The target, a DUF3263 domain-containing protein from Ilumatobacteraceae, poses a problem of mixed chemistry. Its mostly helical site sets tryptophans and leucines among many arginines and acidic residues, so a binder has to cover nonpolar surface while accommodating charges of both signs. The binder here is a nanobody, numbered sequentially along its chain rather than by an antibody scheme. All structures and binding outcomes below come from computation, and none has been measured.

Target sequence: MLSERHAAMLDFERSWWSNEEPRDQVVRARFQCSPEEYHAELAAVLADPDALGHDPLVVRRLKRLRLRARKLRIDRDATAGSGDTGPA

Starting nanobody: QVQLVESGGGLVQAGGSLRLSCAASGSIILIIRMGWYRQAPGKERELVAAINIDGSTNYADSVKGRFTISRDNAKNTVYLQMNSLKPEDTAVYYCNFDPLTRVGGGIYLLDYWGKGTPVTVSS

Folding the sequences together gives this model.
């Protein structure tokens, strides 16, 4: 079973941009950790098979974003000197 | 590294207008949320306006109808058009971006803040 904390992290990721408070302030206050620690824990949440059952839309979105960002890094490194232009 | 540069603040008479801009540079993949916060002396920082990657916006009730937020994704820039300014709008205005960035070997969604640009509205 996904923990209450990890479920709350997925619920936050579903709609964090609609909050009036800045993201880093909510992360520190609600989850009592640094943004860097939060990011590492979120990666572990996404690897938990129970996360998909909790919120399949947010889990799939976050996984695609992370995978796309990794592919963009690899493609840039392979083409050497592609500059700052990156696809969105 | 991401750097934010604000411009457009200053002194203006009540009823006047100002346009703030904030541009981001650095290792940016895309920017999920751009926004403006303000802090008056002795008060807590408050949201003014935010605009999301899907184009949806949030405004503080005190600025609805007077301020308009917009973004230019090609320039990684957010704008705040401030019309019908009131003395109550006097504050330091801070831009805040939530970019997806490359930091070390990882990819992170972190907050970045401008240094602030003061706005003074005289009566």
């Amino acid at each position: 079973m996904l923990s209450e904390r990890h479920a709350a992290m997925l619920d936050f990721e579903r709609s964090w941009w609609s909050n009036e408070e800045p993201r880093d302030q909510v992360v520190r206050a609600r989850f009592q950790c640094s943004p860097e620690e939060y990011h590492a824990e979120l990666a572990a949440v996404l690897a938990d098979p129970d996360a998909l059952g909790h919120d399949p839309l947010v889990v799939r979105r976050l996984k695609r974003l992370r995978l796309r960002a990794r592919k963009l890094r690899i493609d840039r490194d392979a083409t050497a000197g592609s500059g700052d232009t990156g696809p969105a | 590294q991401v750097q934010l540069v604000e411009s457009g603040g200053g002194l203006v008479q009540a009823g006047g207008s100002l346009r703030l801009s904030c541009a981001a540079s650095g290792s940016i993949i895309l920017i999920i949320r751009m926004g403006w916060y303000r802090q008056a002396p002795g008060k807590e920082r408050e949201l003014v306006a935010a605009i999301n990657i899907d184009g949806s916006t949030n405004y503080a009730d005190s600025v609805k109808g007077r301020f308009t937020i917009s973004r230019d994704n090609a320039k990684n820039t957010v704008y705040l058009q401030m019309n019908s300014l009131k003395p109550e709008d006097t504050a330091v205005y801070y831009c805040n971006f939530d970019p997806l960035t490359r930091v070390g070997g990882g990819i992170y969604l972190l907050d970045y803040w401008g240094k602030g640009t003061p706005v003074t509205v005289s009566s």

Each variant is built on the working design, the best one up to that point, and is compared with it. Substitutions are always in the binder.

## Variant 1: Ile32Tyr

Ile32, in CDR1, rests against target Trp16. Should it become tyrosine, recognition of the target is predicted to deteriorate sharply. No reliable bound structure emerges, perhaps because a phenol ring fits poorly where the compact aliphatic side chain sits. The starting design stays.

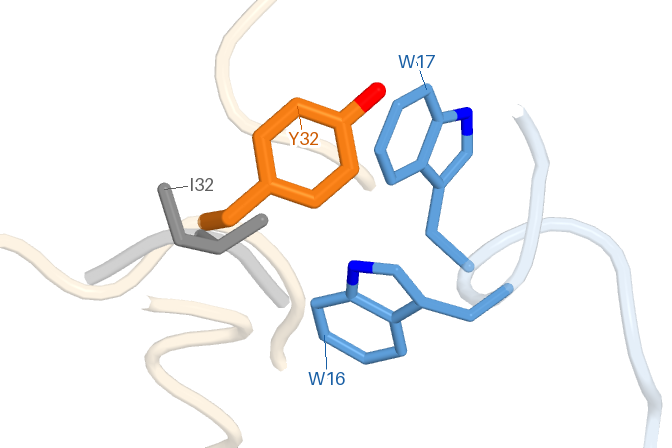
Ile32Tyr laid onto the earlier pose near target Trp16 and Trp17, with the old side chain gray, the new one orange and target residues blue. In every panel, a dashed line is a polar contact in that particular model; the text follows the consensus of the predictions, so the two can differ.

## Variant 2: Asn52Trp, Leu100Tyr, Asp111Lys

Asn52 in CDR2 touches target Trp17. In CDR3, Leu100 touches target Leu65, and Asp111 hydrogen-bonds to the backbone of target Arg23 and Asp24, close to the latter's like charge. After these substitutions, the predicted affinity is far lower. The complex cannot be modelled with confidence, and no single change can be blamed. All three are dropped.

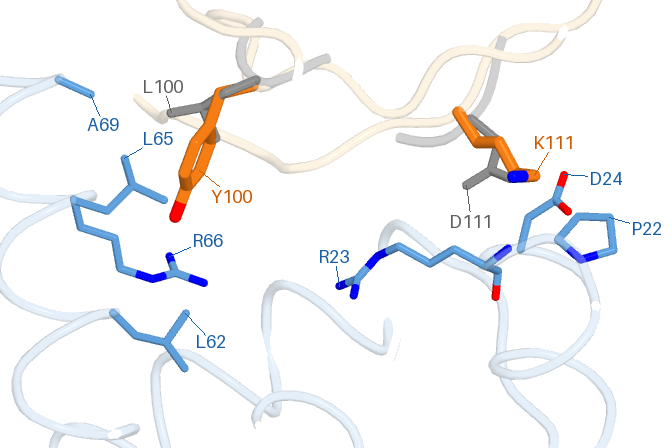
Asp111Lys and Leu100Tyr laid onto the earlier pose, near target Arg23, Asp24, Leu65 and Arg66.

## Variant 3: Asn52Tyr

Asn52, beside target Trp17, now changes alone. What happens to predicted binding with Asn52Tyr is that it goes down. Again the binder finds no dependable placement. Both aromatic replacements tried here come with losses, which suggests limited room, and asparagine stays.

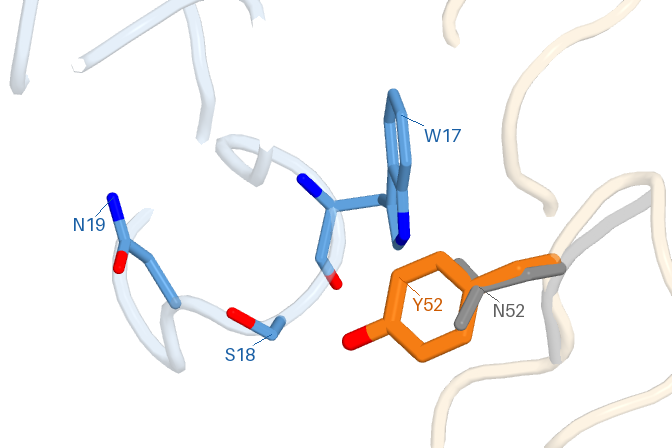
Asn52Tyr laid onto the earlier pose, near target Trp17, Ser18 and Asn19.

## Variant 4: Leu100Phe

Leu100 in CDR3 reaches only Leu65 on the target. With Leu100Phe, the binder appears in the model to bind much more tightly. The ring keeps that contact and adds target His39, Arg66 and Ala69, while CDR1 picks up contacts with target Trp17, Leu72 and Arg73. A few contacts elsewhere lapse, but the broad, nonpolar ring probably fills space that leucine leaves open. This becomes the working design.

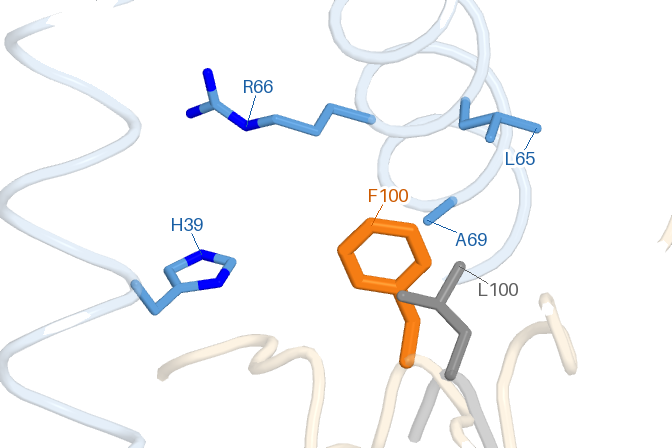
Leu100Phe with target His39, Leu65, Arg66 and Ala69.

## Variant 5: Ile53Phe

Ile53, in CDR2, lies against target Trp17 and Leu65. Should phenylalanine replace it, recognition is expected to deteriorate greatly. The ring leaves both partners and meets target Arg68 instead, so it may be too large for the space between them. Isoleucine is kept.

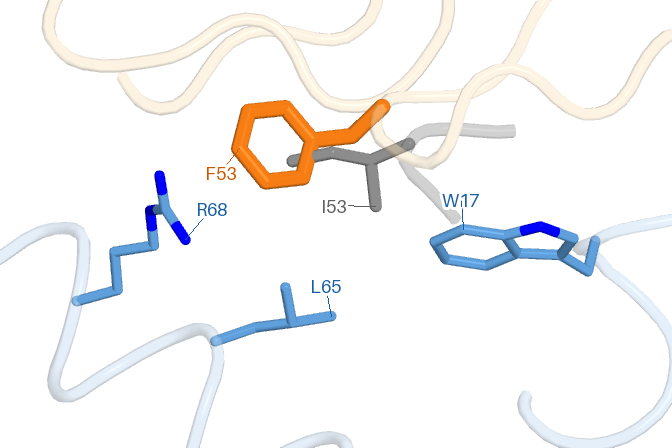
Ile53Phe with target Trp17, Leu65 and Arg68.

## Variant 6: Tyr108Lys

Tyr108, in CDR3, contacts target Glu36 and His39. After Tyr108Lys, the computed affinity is much lower, and no trustworthy complex forms. Lysine could in principle pair with the glutamate, but a flexible charged chain seems a poor substitute for the ring's packing surface. Tyrosine stays.

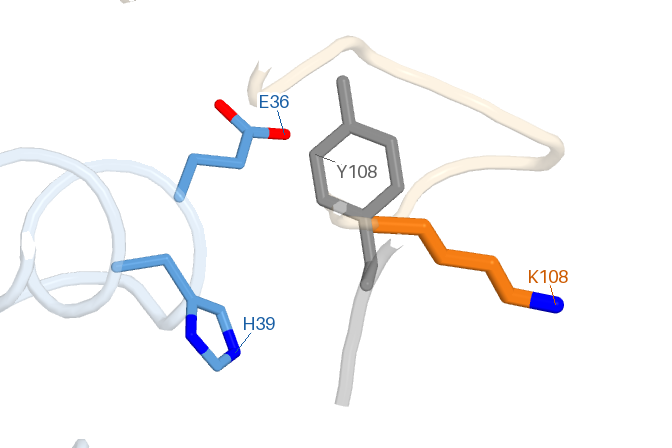
Tyr108Lys with target Glu36 and His39.

## Variant 7: Asn58Gly, Phe100Trp, Leu109Met

Asn58 in CDR2 hydrogen-bonds to the backbone of target Ser18. Phe100 sits among target His39, Leu65, Arg66 and Ala69, while Leu109 in CDR3 touches target Arg23 and bonds through its backbone to His39. What happens to modelled binding with these three substitutions is that it drops steeply. The binder's position becomes uncertain. Tryptophan may overfill the phenylalanine's space, but the other changes could equally be responsible, and none is kept.

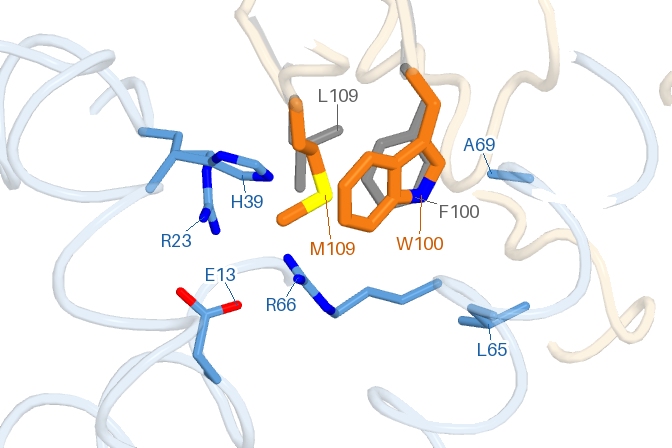
Phe100Trp and Leu109Met with target Arg23, His39, Leu65, Arg66 and Ala69.

## Variant 8: Ile29Leu, Asp98Asn, Gly104Pro

Ile29 in CDR1 touches target Ala69, Leu72 and Arg73, with a backbone hydrogen bond to Arg76. In CDR3, Asp98 lies against target Trp16 and Arg23, and Gly104 has no lasting partner. With all three substitutions, the binder is predicted to bind more tightly.

Leu29 lies along target Leu72, Arg73 and Arg76, Asn98 keeps the same neighbours, and Pro104 makes no steady contact. A neutral amide may be easier to bury beside tryptophan, and proline may stiffen the loop, but the credit cannot be divided. All three enter the working design.

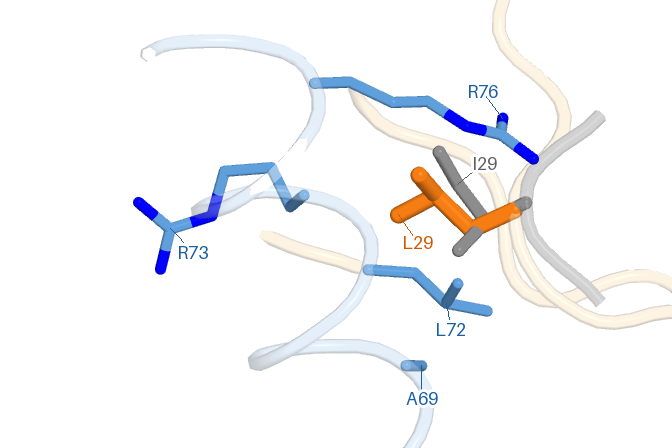
Ile29Leu with target Ala69, Leu72, Arg73 and Arg76.

## Variant 9: Ile53Leu, Asn98Arg, Arg102Gln

Ile53 touches target Trp17, and Asn98 touches target Trp16 and Arg23. Arg102, in CDR3, rests on target Arg73 and forms a salt bridge with Asp77. Should these substitutions be made, predicted recognition will deteriorate severely.

Leu53 only grazes target Leu65 and Arg68, and Arg98 keeps Trp16 but loses Arg23. Gln102 hydrogen-bonds to target Arg73 but cannot form the salt bridge. Losing that ion pair and placing a positive charge near target Arg23 are both plausible costs. The set is discarded.

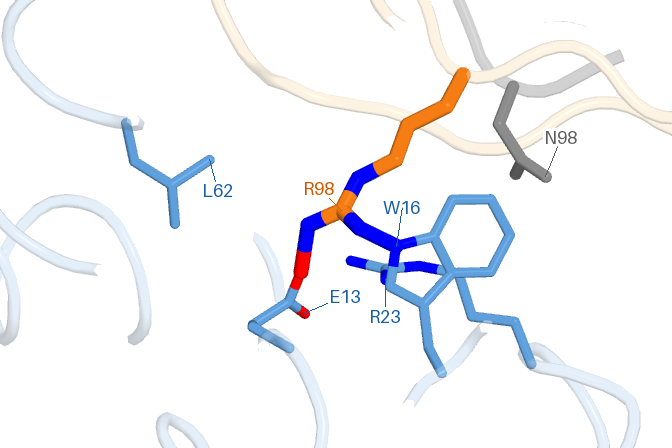
Asn98Arg with target Glu13, Trp16, Arg23 and Leu62.

## Variant 10: Ile32His

Ile32 now touches target Trp16, Trp17 and Leu65. After Ile32His, the modelled affinity is lower. Histidine keeps both tryptophans but loses the leucine, and binder Leu29 slips off target Leu72 and Arg76. Together with the tyrosine result, this suggests that the nonpolar patch prefers an aliphatic side chain to a ring with polar atoms. Isoleucine remains.

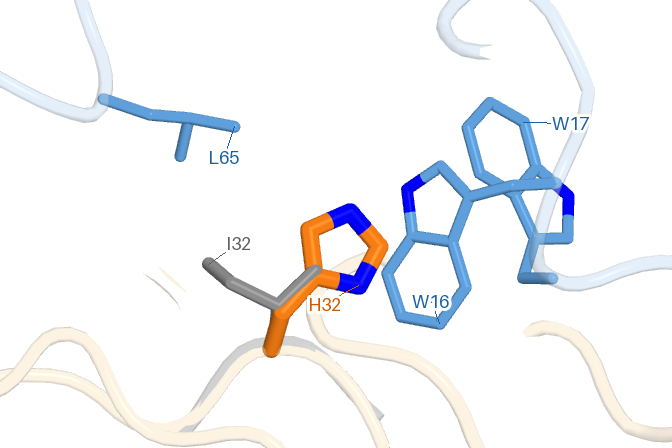
Ile32His with target Trp16, Trp17 and Leu65.

## Variant 11: Leu29Glu, Phe100Tyr, Leu109Asn

Leu29 contacts target Leu72, Arg73 and Arg76; Phe100 contacts target Leu65, Arg66 and Ala69; and Leu109 contacts target Arg23. What happens to computed binding with these more polar residues is that it falls.

Glu29 gains a salt bridge with target Arg73, and Tyr100 keeps the ring's partners, but Asn109 merely brushes target Arg23 and His39. Binder Asn98 and Asp111 also lose their packing on Arg23. The new ion pair may not repay that loosening or the cost of burying polar groups. None of the three is kept.

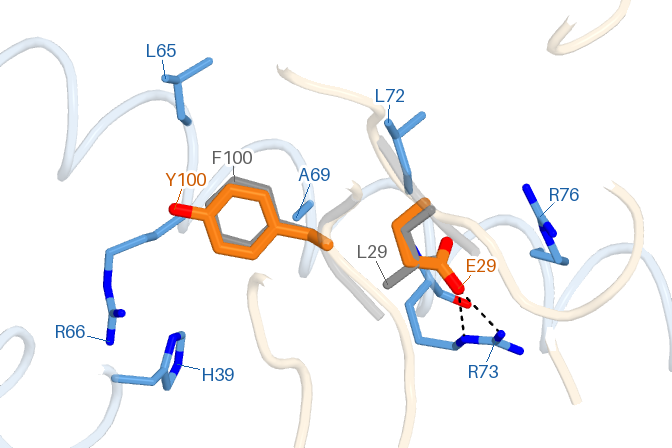
Leu29Glu and Phe100Tyr with target Leu65, Arg66, Ala69, Leu72, Arg73 and Arg76.

## Variant 12: Leu30Val

Leu30, in CDR1, lies against target Arg68 and Leu72. With Leu30Val, the binder is expected to bind less tightly. Valine touches only target Ala69 and is probably too short to reach leucine's partners. Leucine stays.

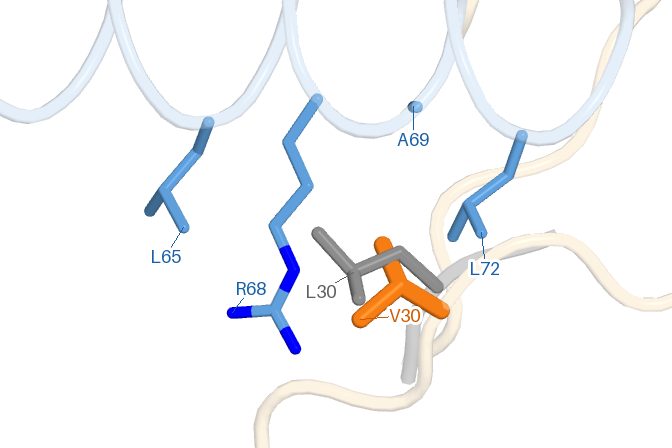
Leu30Val with target Leu65, Arg68, Ala69 and Leu72.

## Variant 13: Ile28Tyr, Leu29Thr, Tyr108Ile

In CDR1, the backbone of Ile28 hydrogen-bonds to target Arg76, and Leu29 touches target Leu72, Arg73 and Arg76. Tyr108 meets target Glu36 and His39. Should all three change, recognition is predicted to deteriorate.

Tyr28 and Thr29 make only glancing contact. Ile108 keeps the tyrosine's partners and adds target Pro35, but neighbouring binder Ile107 loses its backbone bond to His39. Either loop could account for the loss, and the working design stands.

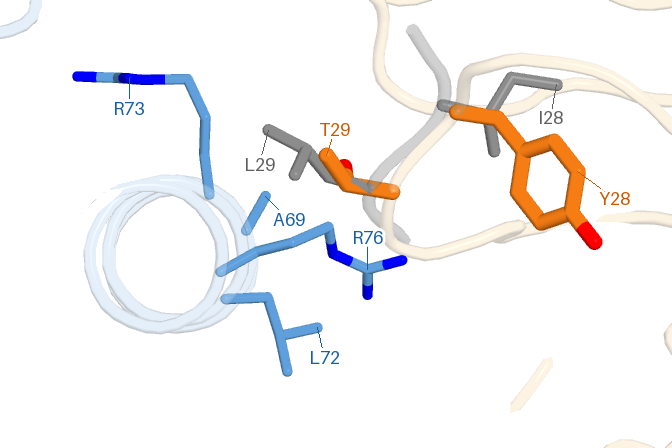
Leu29Thr and Ile28Tyr with target Ala69, Leu72, Arg73 and Arg76.

## Variant 14: Asn98Phe

Asn98 sits against target Trp16 and Arg23. After Asn98Phe, the predicted affinity is about the same. The ring touches the same pair, while backbone hydrogen bonds elsewhere in CDR3 are both gained and lost. The position seems to tolerate neutral side chains of quite different sizes. Asparagine is retained.

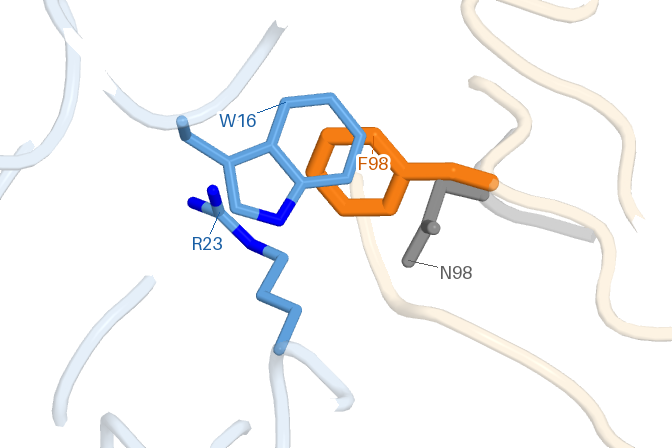
Asn98Phe with target Trp16 and Arg23.

## Variant 15: Asn58Lys

Asn58 makes a hydrogen bond to the backbone of target Ser18. What happens to predicted binding with Asn58Lys is that it goes up. Lysine gives up that bond and lies against target Trp17, as binder Ser56 now does, while binder Ile32 and Ile53 leave it and Asn52 loses a bond to its backbone. A long chain ending in a positive charge suits an indole ring, which may explain the gain. Lys58 joins the working design.

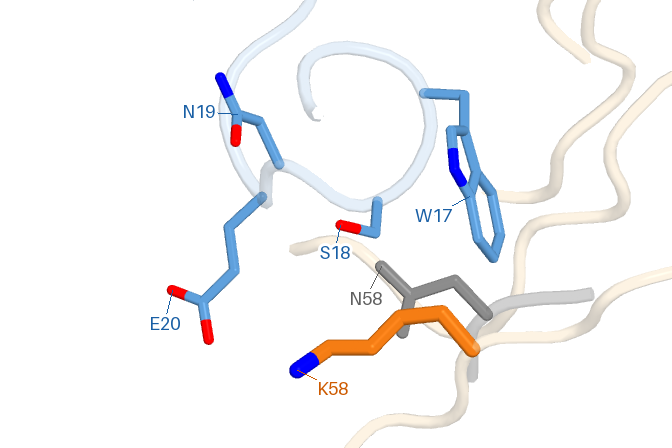
Asn58Lys with target Trp17, Ser18, Asn19 and Glu20.

## Variant 16: Ile53Leu

Ile53 now only skims target Leu65 and Arg68. With Ile53Leu, the modelled binder holds the target about as tightly. Leucine makes the same faint contacts and is not adopted. Although the background has changed, this hints that the loss in variant 9 comes from position 98 or 102.

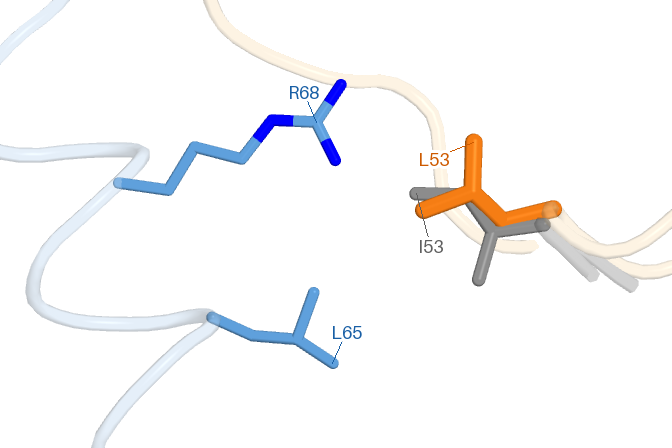
Ile53Leu with target Leu65 and Arg68.

## Variant 17: Leu30Phe

Leu30 touches target Arg68 and Leu72. Should it become phenylalanine, recognition is expected to continue essentially unaltered. The ring keeps both partners and adds target Leu65 and Ala69, and the contacts do not explain why this brings no gain. Leucine already seems long enough, and it stays.

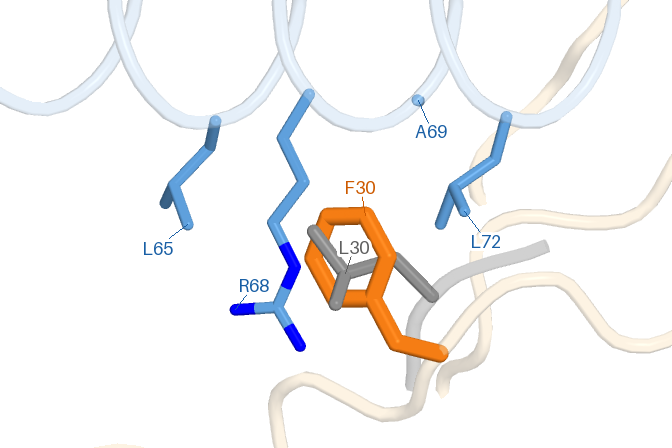
Leu30Phe with target Leu65, Arg68, Ala69 and Leu72.

## Variant 18: Leu29Thr

Leu29 rests on target Leu72, Arg73 and Arg76. After Leu29Thr alone, the computed affinity is about the same. Threonine hardly reaches even Leu72, so leucine's packing appears dispensable. This points tentatively to positions 28 or 108 for the loss in variant 13. Leucine is retained.

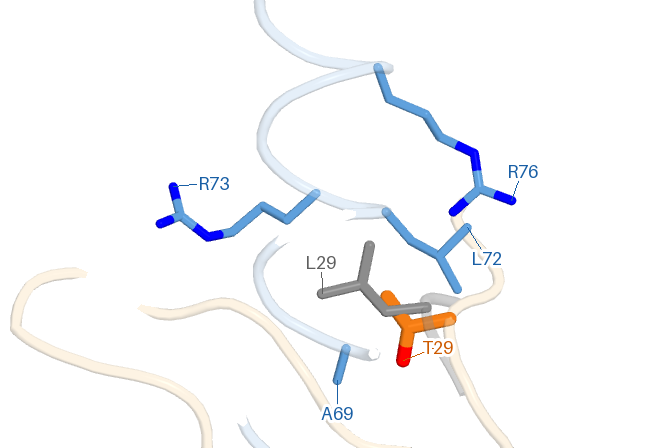
Leu29Thr with target Ala69, Leu72, Arg73 and Arg76.

## The resulting design

The best design overall is variant 15, which carries Ile29Leu, Asn58Lys, Asp98Asn, Leu100Phe and Gly104Pro. It is predicted to bind far better than the starting nanobody, and its interface is modelled with confidence.

Final sequence: QVQLVESGGGLVQAGGSLRLSCAASGSILLIIRMGWYRQAPGKERELVAAINIDGSTKYADSVKGRFTISRDNAKNTVYLQMNSLKPEDTAVYYCNFNPFTRVPGGIYLLDYWGKGTPVTVSS

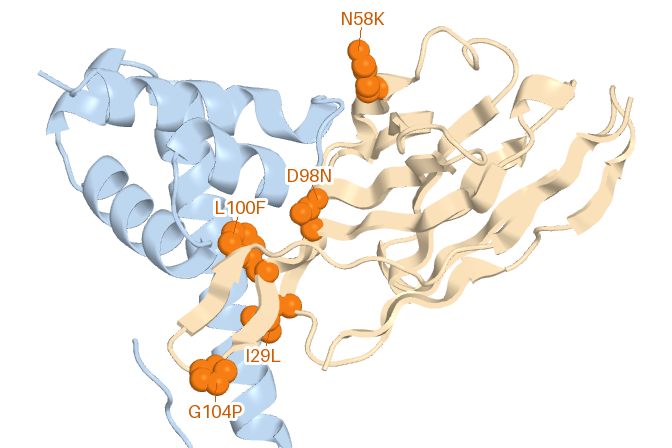
The whole final complex, with the target pale blue, the binder pale orange and the side chains that differ from the start as orange spheres.

## What this target wants

The predictions favor nonpolar cover for the target helix running from Leu65 to Leu72. Phenylalanine at binder position 100 gives the largest gain, and position 30 needs at least the reach of leucine. Around target Trp16 and Trp17, they favor isoleucine at binder position 32, a small residue such as asparagine at 52, lysine at 58 and a neutral residue at 98.

In CDR3, the modelled interface also rests on Tyr108 against target Glu36 and His39, Leu109 against target Trp16 and Arg23, and Arg102 paired with target Asp77, though the last two are never changed alone. Binder Arg33 and framework Tyr37, both untested, hydrogen-bond to the target backbone between Trp17 and Glu20.

The predictions argue against aromatic rings at binder positions 32, 52 and 53, valine at 30 and lysine at 108. Tyrosine or tryptophan at 100 and arginine at 98 appear only in combinations that lose ground, so they are suspect but unproven. Positions 29, 30 and 98 allow some latitude, and extra contacts alone do not guarantee tighter predicted binding.